# Refining a nanobody against a Lactobacillaceae RNase H domain protein

The target is an RNase H type-1 domain-containing protein from Lactobacillaceae, and the binder is a 118-residue nanobody. Nothing here has been tested at the bench: the structures and all changes in binding are computed predictions.

Target sequence: MYTLYTDAATQPQTGLSAGGILIIHDHQQTQVKTTLQATTNHQAEFETARIGFERLLAVVTDPAQATVLFYTDSQLVSDSLAKHYAKHYQSLVDALLQAQAPFQLVLTQWVPEKQNQGAHTLANQALHSAEGFK

Starting design: QVQLVESGGGLVQPGGSLRLSCVASGFTSSDYEMNWFRQAPGKEREFVAGVYSRSGSTYYADSVKGRFTVSRDDAKNTVYLQMNSLKPEDTGVYYCKRVDYSTITILWGQGTQVTVSS

Here is the predicted structure of the unmutated complex.
Amino acid sequence: MYTLYTDAATQPQTGLSAGGILIIHDHQQTQVKTTLQATTNHQAEFETARIGFERLLAVVTDPAQATVLFYTDSQLVSDSLAKHYAKHYQSLVDALLQAQAPFQLVLTQWVPEKQNQGAHTLANQALHSAEGFK
Amino acid sequence: QVQLVESGGGLVQPGGSLRLSCVASGFTSSDYEMNWFRQAPGKEREFVAGVYSRSGSTYYADSVKGRFTVSRDDAKNTVYLQMNSLKPEDTGVYYCKRVDYSTITILWGQGTQVTVSS
Repeated sequence: MYTLYTDAATQPQTGLSAGGILIIHDHQQTQVKTTLQATTNHQAEFETARIGFERLLAVVTDPAQATVLFYTDSQLVSDSLAKHYAKHYQSLVDALLQAQAPFQLVLTQWVPEKQNQGAHTLANQALHSAEGFK
Repeated sequence: QVQLVESGGGLVQPGGSLRLSCVASGFTSSDYEMNWFRQAPGKEREFVAGVYSRSGSTYYADSVKGRFTVSRDDAKNTVYLQMNSLKPEDTGVYYCKRVDYSTITILWGQGTQVTVSS
């Protein structure tokens, strides 16, 4: 079983966004920080989740036999995955669902932000790194 | 009680077409996902195409986009994979998978062989 946490951070003044991704398997964690193309928080949450599954796929042996427990503090991402639908974000939902498809089973669980601190910290670190250069 | 049975595999020349069927029996949930996977000898089973029941959304691996189409006939509890413009690299055993989200149940079919060879 693999556990995946994702979170995004967006600078409101600039629209700069970054993502934090935490992968846990066999008591090991993989931490990923990434910049994003998204300029709003909702877009960034979807994009980070997609990248999270893409990064997970690159390291998983036999993904067709793997179960993923996915945690997000985005109600929009969680609801959209449960319904396979998002009125204004359907292309982002479809891309995320496609990134999940190689796995045997993906279970999505919404959590409050205080239960997603690992990914949150990574997202903020990534954002501050992107902002700290001239 | 609950079963998935694939059919429609066979030997075909490159550029040809096949239509696979996956018949589901014993299922009553309206919240499910149906996927096609394939496995070539000595390789891991890989995702090919799928459909979500609630949205009707279909999705495809990059290697088959534009050539393969997933469709459903809910009256027959059947999911189809239309495979066009077949290539030798499409050779393998094709499996259907059903995920029932109301019971968190996964079921695989036994597979059907597709061989693309000249």

Residues are numbered sequentially along each chain, without an antibody numbering scheme. The starting design meets the target with both its framework and its CDR loops. In the framework, Phe37, Arg45 and Trp108 lie against target Ala64, Phe37 and Phe47 against target Pro102, and Phe47 also against target Ala101. Binder Glu44 hydrogen-bonds to the backbone of target Asp62, and the backbone of binder Tyr60 bonds to target Gln98.

In CDR2, Tyr52 rests on target His84 and Leu97, Ser55 touches His84, and Tyr59 meets target Ala101. In CDR3, Lys97 hydrogen-bonds to the backbone of target Phe103 and Gln104, while Ile106 sits against target Gln104 and Leu105. Each design below makes one swap in the current lead, the best design so far, which at first is this starting sequence.

Design 1. The V99I variant of the binder is predicted to keep its affinity. Val99, in CDR3, only grazes target Gln104 and Leu105. Isoleucine is one carbon longer and settles against Leu105, and binder Tyr101 gains a contact with target His84. These additions bring no clear benefit, so the current lead keeps valine.

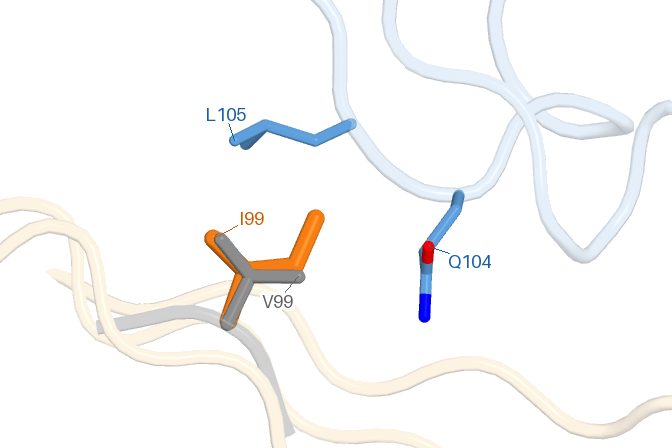
V99I beside target Gln104 and Leu105, with the old side chain in gray, the new one in orange and the target's residues in blue. Each close-up shows one of several predicted models, with close polar atoms joined by dashes; only those that persist from model to model count as bonds in the text.

Design 2. For K97N, the predicted call is far worse. Binder Lys97 reaches the backbone of target Phe103 and Gln104, where carbonyl oxygens are natural partners for its charged amine. With asparagine, the nanobody can no longer be placed reliably on the target. The shorter, neutral side chain probably cannot reproduce those hydrogen bonds, and lysine stays.

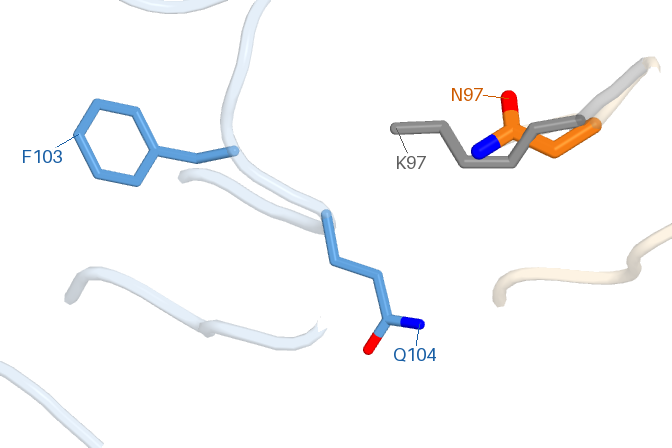
K97N laid onto the earlier design's pose, with target Phe103 and Gln104.

Design 3. Owing to Y52R, the modelled complex weakens. The CDR2 tyrosine lies against both target His84 and Leu97. Arginine keeps contact with His84 and adds a hydrogen bond to it, but loses Leu97. Elsewhere, binder Tyr59 also touches and bonds to His84, and binder Lys97 leans against target Gln104. The new contacts apparently do not make up for a flat aromatic ring at this spot, and the swap is dropped.

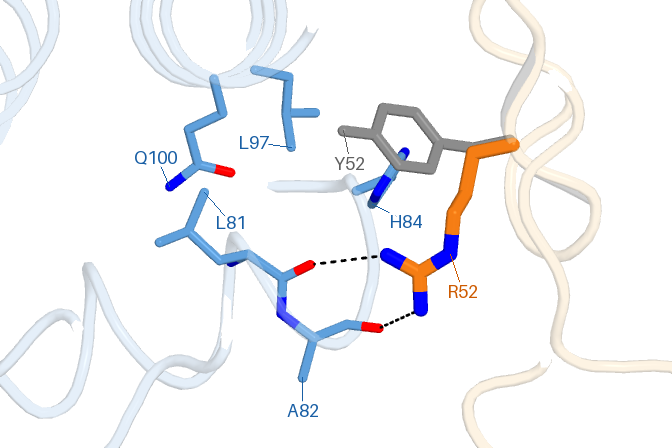
Y52R with target Leu81, Ala82, His84, Leu97 and Gln100.

Design 4. The Y52I variant, set against the current lead, is predicted to be a weaker binder of the target. Isoleucine offers a hydrophobic surface where tyrosine meets target His84 and Leu97, yet its position on the target becomes uncertain. Hydrophobicity alone seems insufficient, perhaps because a short, branched side chain lacks the ring's reach and shape. Tyr52 remains.

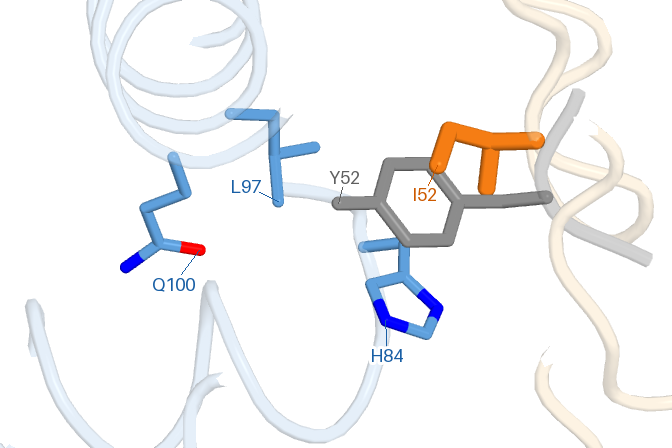
Y52I with target His84, Leu97 and Gln100.

Design 5. The I106Y variant of the binder is predicted to lose much of its affinity. Ile106, in CDR3, fits against target Gln104 and Leu105, where a loop runs into a strand. With tyrosine, no dependable binding arrangement emerges. A plausible reading is that the space suits a compact aliphatic group and cannot take a long, rigid ring, so isoleucine is retained.

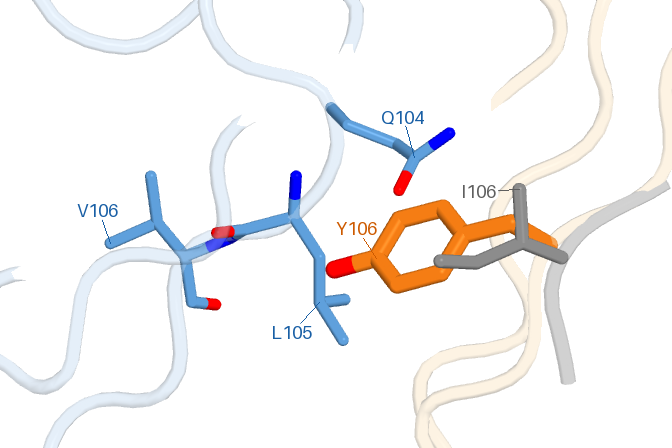
I106Y laid onto the earlier design's pose, with target Gln104, Leu105 and Val106.

Design 6. For S55G, the predicted call is no real difference. Ser55, in CDR2, touches target His84, whereas glycine has no side chain and makes no lasting contact. The serine's contact therefore seems to contribute little. With nothing gained, the current lead is unchanged.

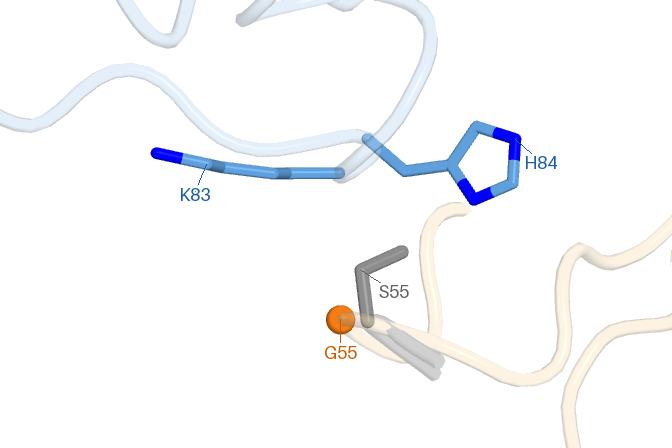
S55G with target Lys83 and His84.

Design 7. Owing to Y101W, the modelled complex strengthens. Tyr101, in CDR3, merely brushes target Leu105 and Val106 on the strand. Tryptophan makes firm contact with Leu105, and binder Trp108 gains a hydrogen bond to target Gln104. The larger indole ring probably covers the hydrophobic leucine more fully and may help seat the neighbouring part of the binder. This design becomes the current lead.

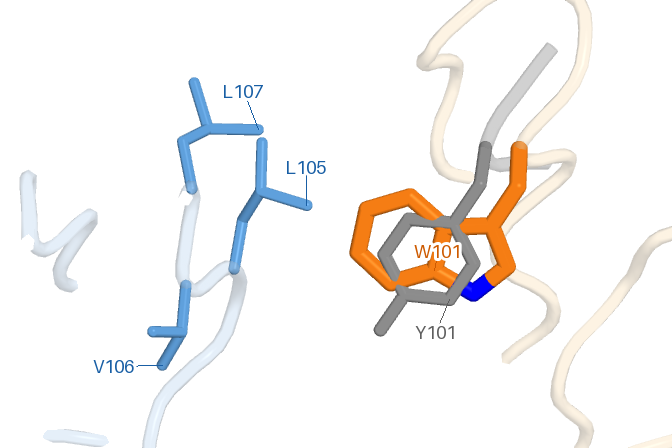
Y101W with target Leu105, Val106 and Leu107.

Design 8. The M34I variant, set against the current lead, is predicted to be a stronger binder of the target. Neither methionine nor isoleucine at this CDR1 position has any sustained contact with the target. Next door, however, binder Glu33 gains a hydrogen bond to target His84, while binder Arg45 loses its contact with target Ala64. Position 34 usually points into a nanobody's core, so the stiffer, branched isoleucine may act indirectly by adjusting how the loop presents Glu33. The current lead now carries both Y101W and M34I.

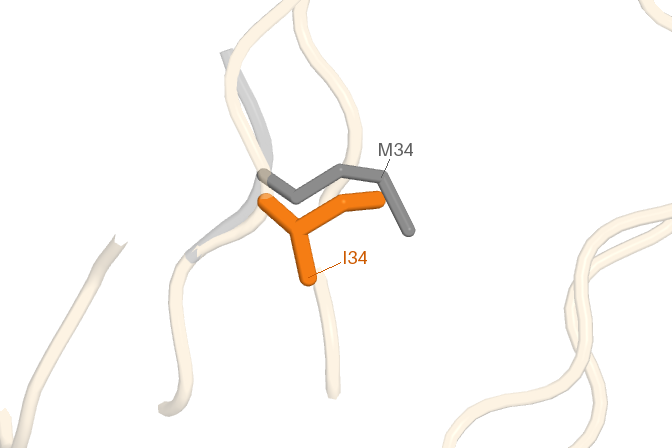
M34I, with no target residue close enough to be drawn.

Design 9. The Y59D variant of the binder is expected to suffer a large loss of affinity. In the current lead, Tyr59 of CDR2 has different neighbours than at the start: it lies across target His84 and the helix residues Asp94 and Leu97. With aspartate, the model finds no trustworthy fit. The swap removes a broad ring and would put a negative charge near Asp94, and either change could be responsible. Tyrosine stays.

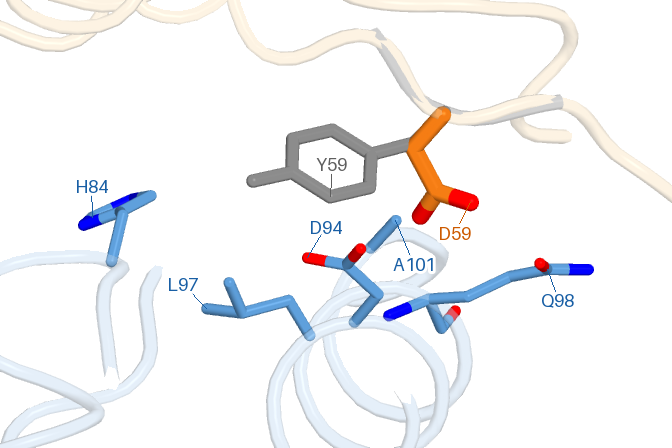
Y59D laid onto the earlier design's pose, with target His84, Asp94, Leu97, Gln98 and Ala101.

Design 10. For W101Y, the predicted call is worse. This swap restores the original tyrosine while leaving Ile34 in place. Position 101 loses its hold on target Leu105, and the hydrogen bond from binder Trp108 to target Gln104 disappears. Binder Ile104 picks up a contact with target Leu107, which evidently does not compensate. Tryptophan is thus favored with either residue at position 34, and it is kept.

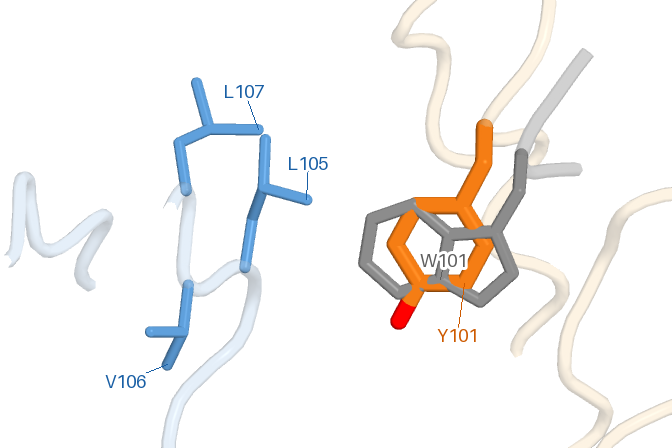
W101Y with target Leu105, Val106 and Leu107.

Design 11. Owing to Y52E, the modelled complex weakens sharply. In the current lead, Tyr52 rests on target His84 alone. Glutamate could in principle hydrogen-bond to a histidine, but this variant has no well-defined placement on the target. Trading the ring for a flexible acid probably removes the surface that His84 lies against, and the swap is discarded.

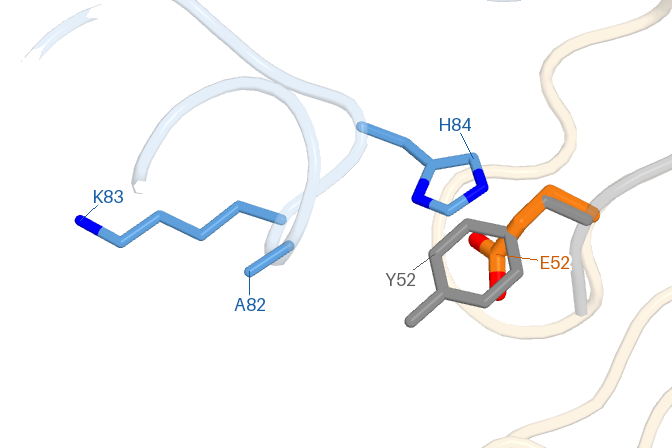
Y52E laid onto the earlier design's pose, with target Ala82, Lys83 and His84.

Design 12. The K97R variant, set against the current lead, is predicted to be a far weaker binder of the target. Arginine preserves the positive charge that binder Lys97 brings to the backbone of target Phe103 and Gln104, yet the binding arrangement becomes unreliable. Taken with the asparagine result, this suggests that the site needs lysine's particular length and small tip, with too little room for a broad guanidinium group. Lys97 remains.

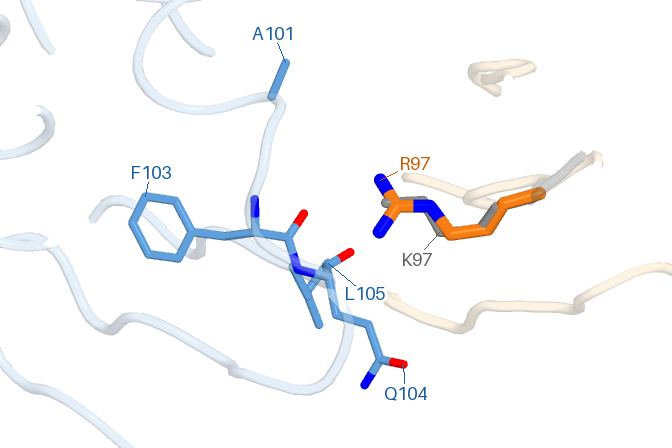
K97R laid onto the earlier design's pose, with target Ala101, Phe103, Gln104 and Leu105.

Design 13. The Y52K variant of the binder is predicted to lose a great deal of affinity. Lysine puts a flexible, positively charged chain where the tyrosine ring meets target His84, and the model cannot settle on a complex. Since both charge signs fare badly here, the missing ring is a likelier explanation than a particular repulsion. The current lead is unchanged.

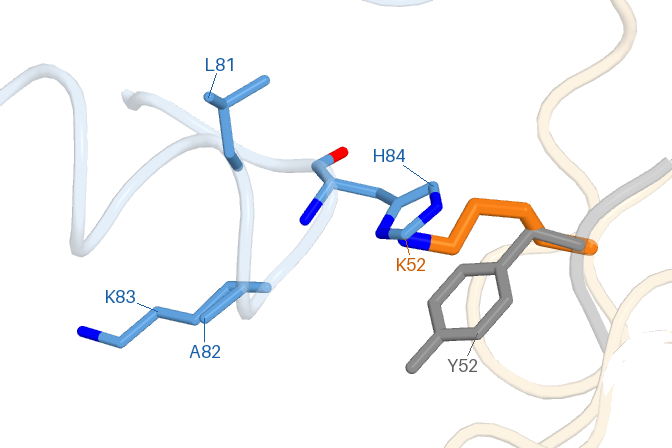
Y52K laid onto the earlier design's pose, with target Leu81, Ala82, Lys83 and His84.

Design 14. For E33P, the predicted call is far worse. Glu33, in CDR1, hydrogen-bonds to target His84 in the current lead. Proline cannot make that bond and also restricts the backbone, and the variant finds no convincing position on the target. This swap cannot separate the lost bond from a possible distortion of the loop. Glutamate is retained.

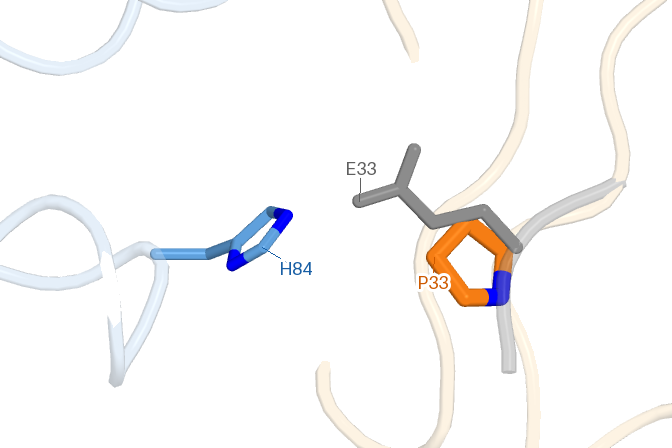
E33P laid onto the earlier design's pose, with target His84.

Design 15. Owing to Y52I, now made alongside Trp101 and Ile34, the modelled complex weakens greatly. Tyrosine's contact with target His84 again gives way to an uncertain placement, as in design 4. The gains elsewhere do not appear to make the ring dispensable, so Tyr52 stays.

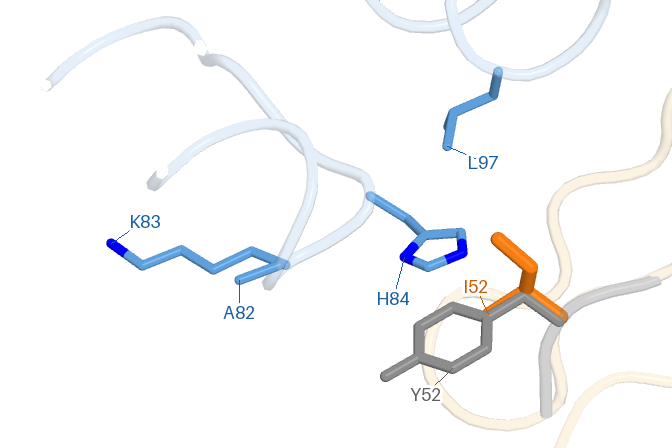
Y52I laid onto the earlier design's pose, with target Ala82, Lys83, His84 and Leu97.

The best design overall is design 8, which combines Y101W and M34I. It is predicted to bind far better than the starting design, and its interface is modelled with confidence.

Final design: QVQLVESGGGLVQPGGSLRLSCVASGFTSSDYEINWFRQAPGKEREFVAGVYSRSGSTYYADSVKGRFTVSRDDAKNTVYLQMNSLKPEDTGVYYCKRVDWSTITILWGQGTQVTVSS

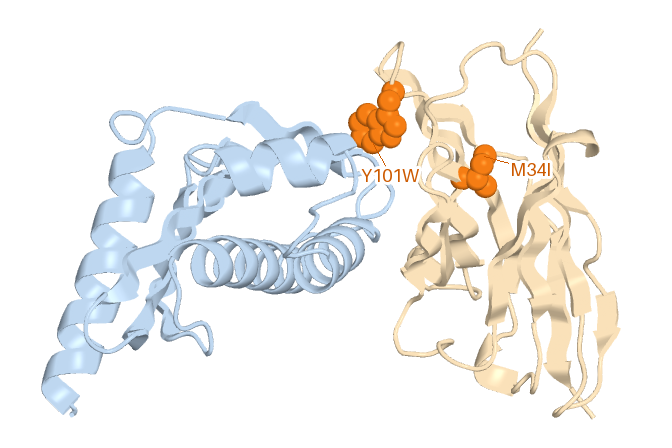
The whole final complex, with the target in pale blue, the binder in pale orange and the side chains that differ from the start as orange spheres.

Around target residues Phe103 to Leu105, the predictions favor three binder side chains: lysine at 97 to hydrogen-bond to the backbone, a compact isoleucine at 106, and tryptophan at 101 to cover Leu105. Around target His84 and the nearby helix, they favor tyrosine rings at binder positions 52 and 59 and a hydrogen-bonding glutamate at 33, with isoleucine beside it at 34.

The framework completes the modelled interface, although no swap tests these contacts. Its aromatic Phe37, Phe47 and Trp108 cover target Ala64, Ala101 and Pro102, and Trp108 also bonds to target Gln104. Binder Glu44 bonds to the backbone of target Asp62, while binder Asp62, Lys65 and the Tyr60 backbone all bond to target Gln98.

Binder positions 55 and 99 tolerate the small changes tried, without benefit. The predictions argue against charged or aliphatic replacements at 52, aspartate at 59, proline at 33, tyrosine at 106, and asparagine or even the like-charged arginine at 97.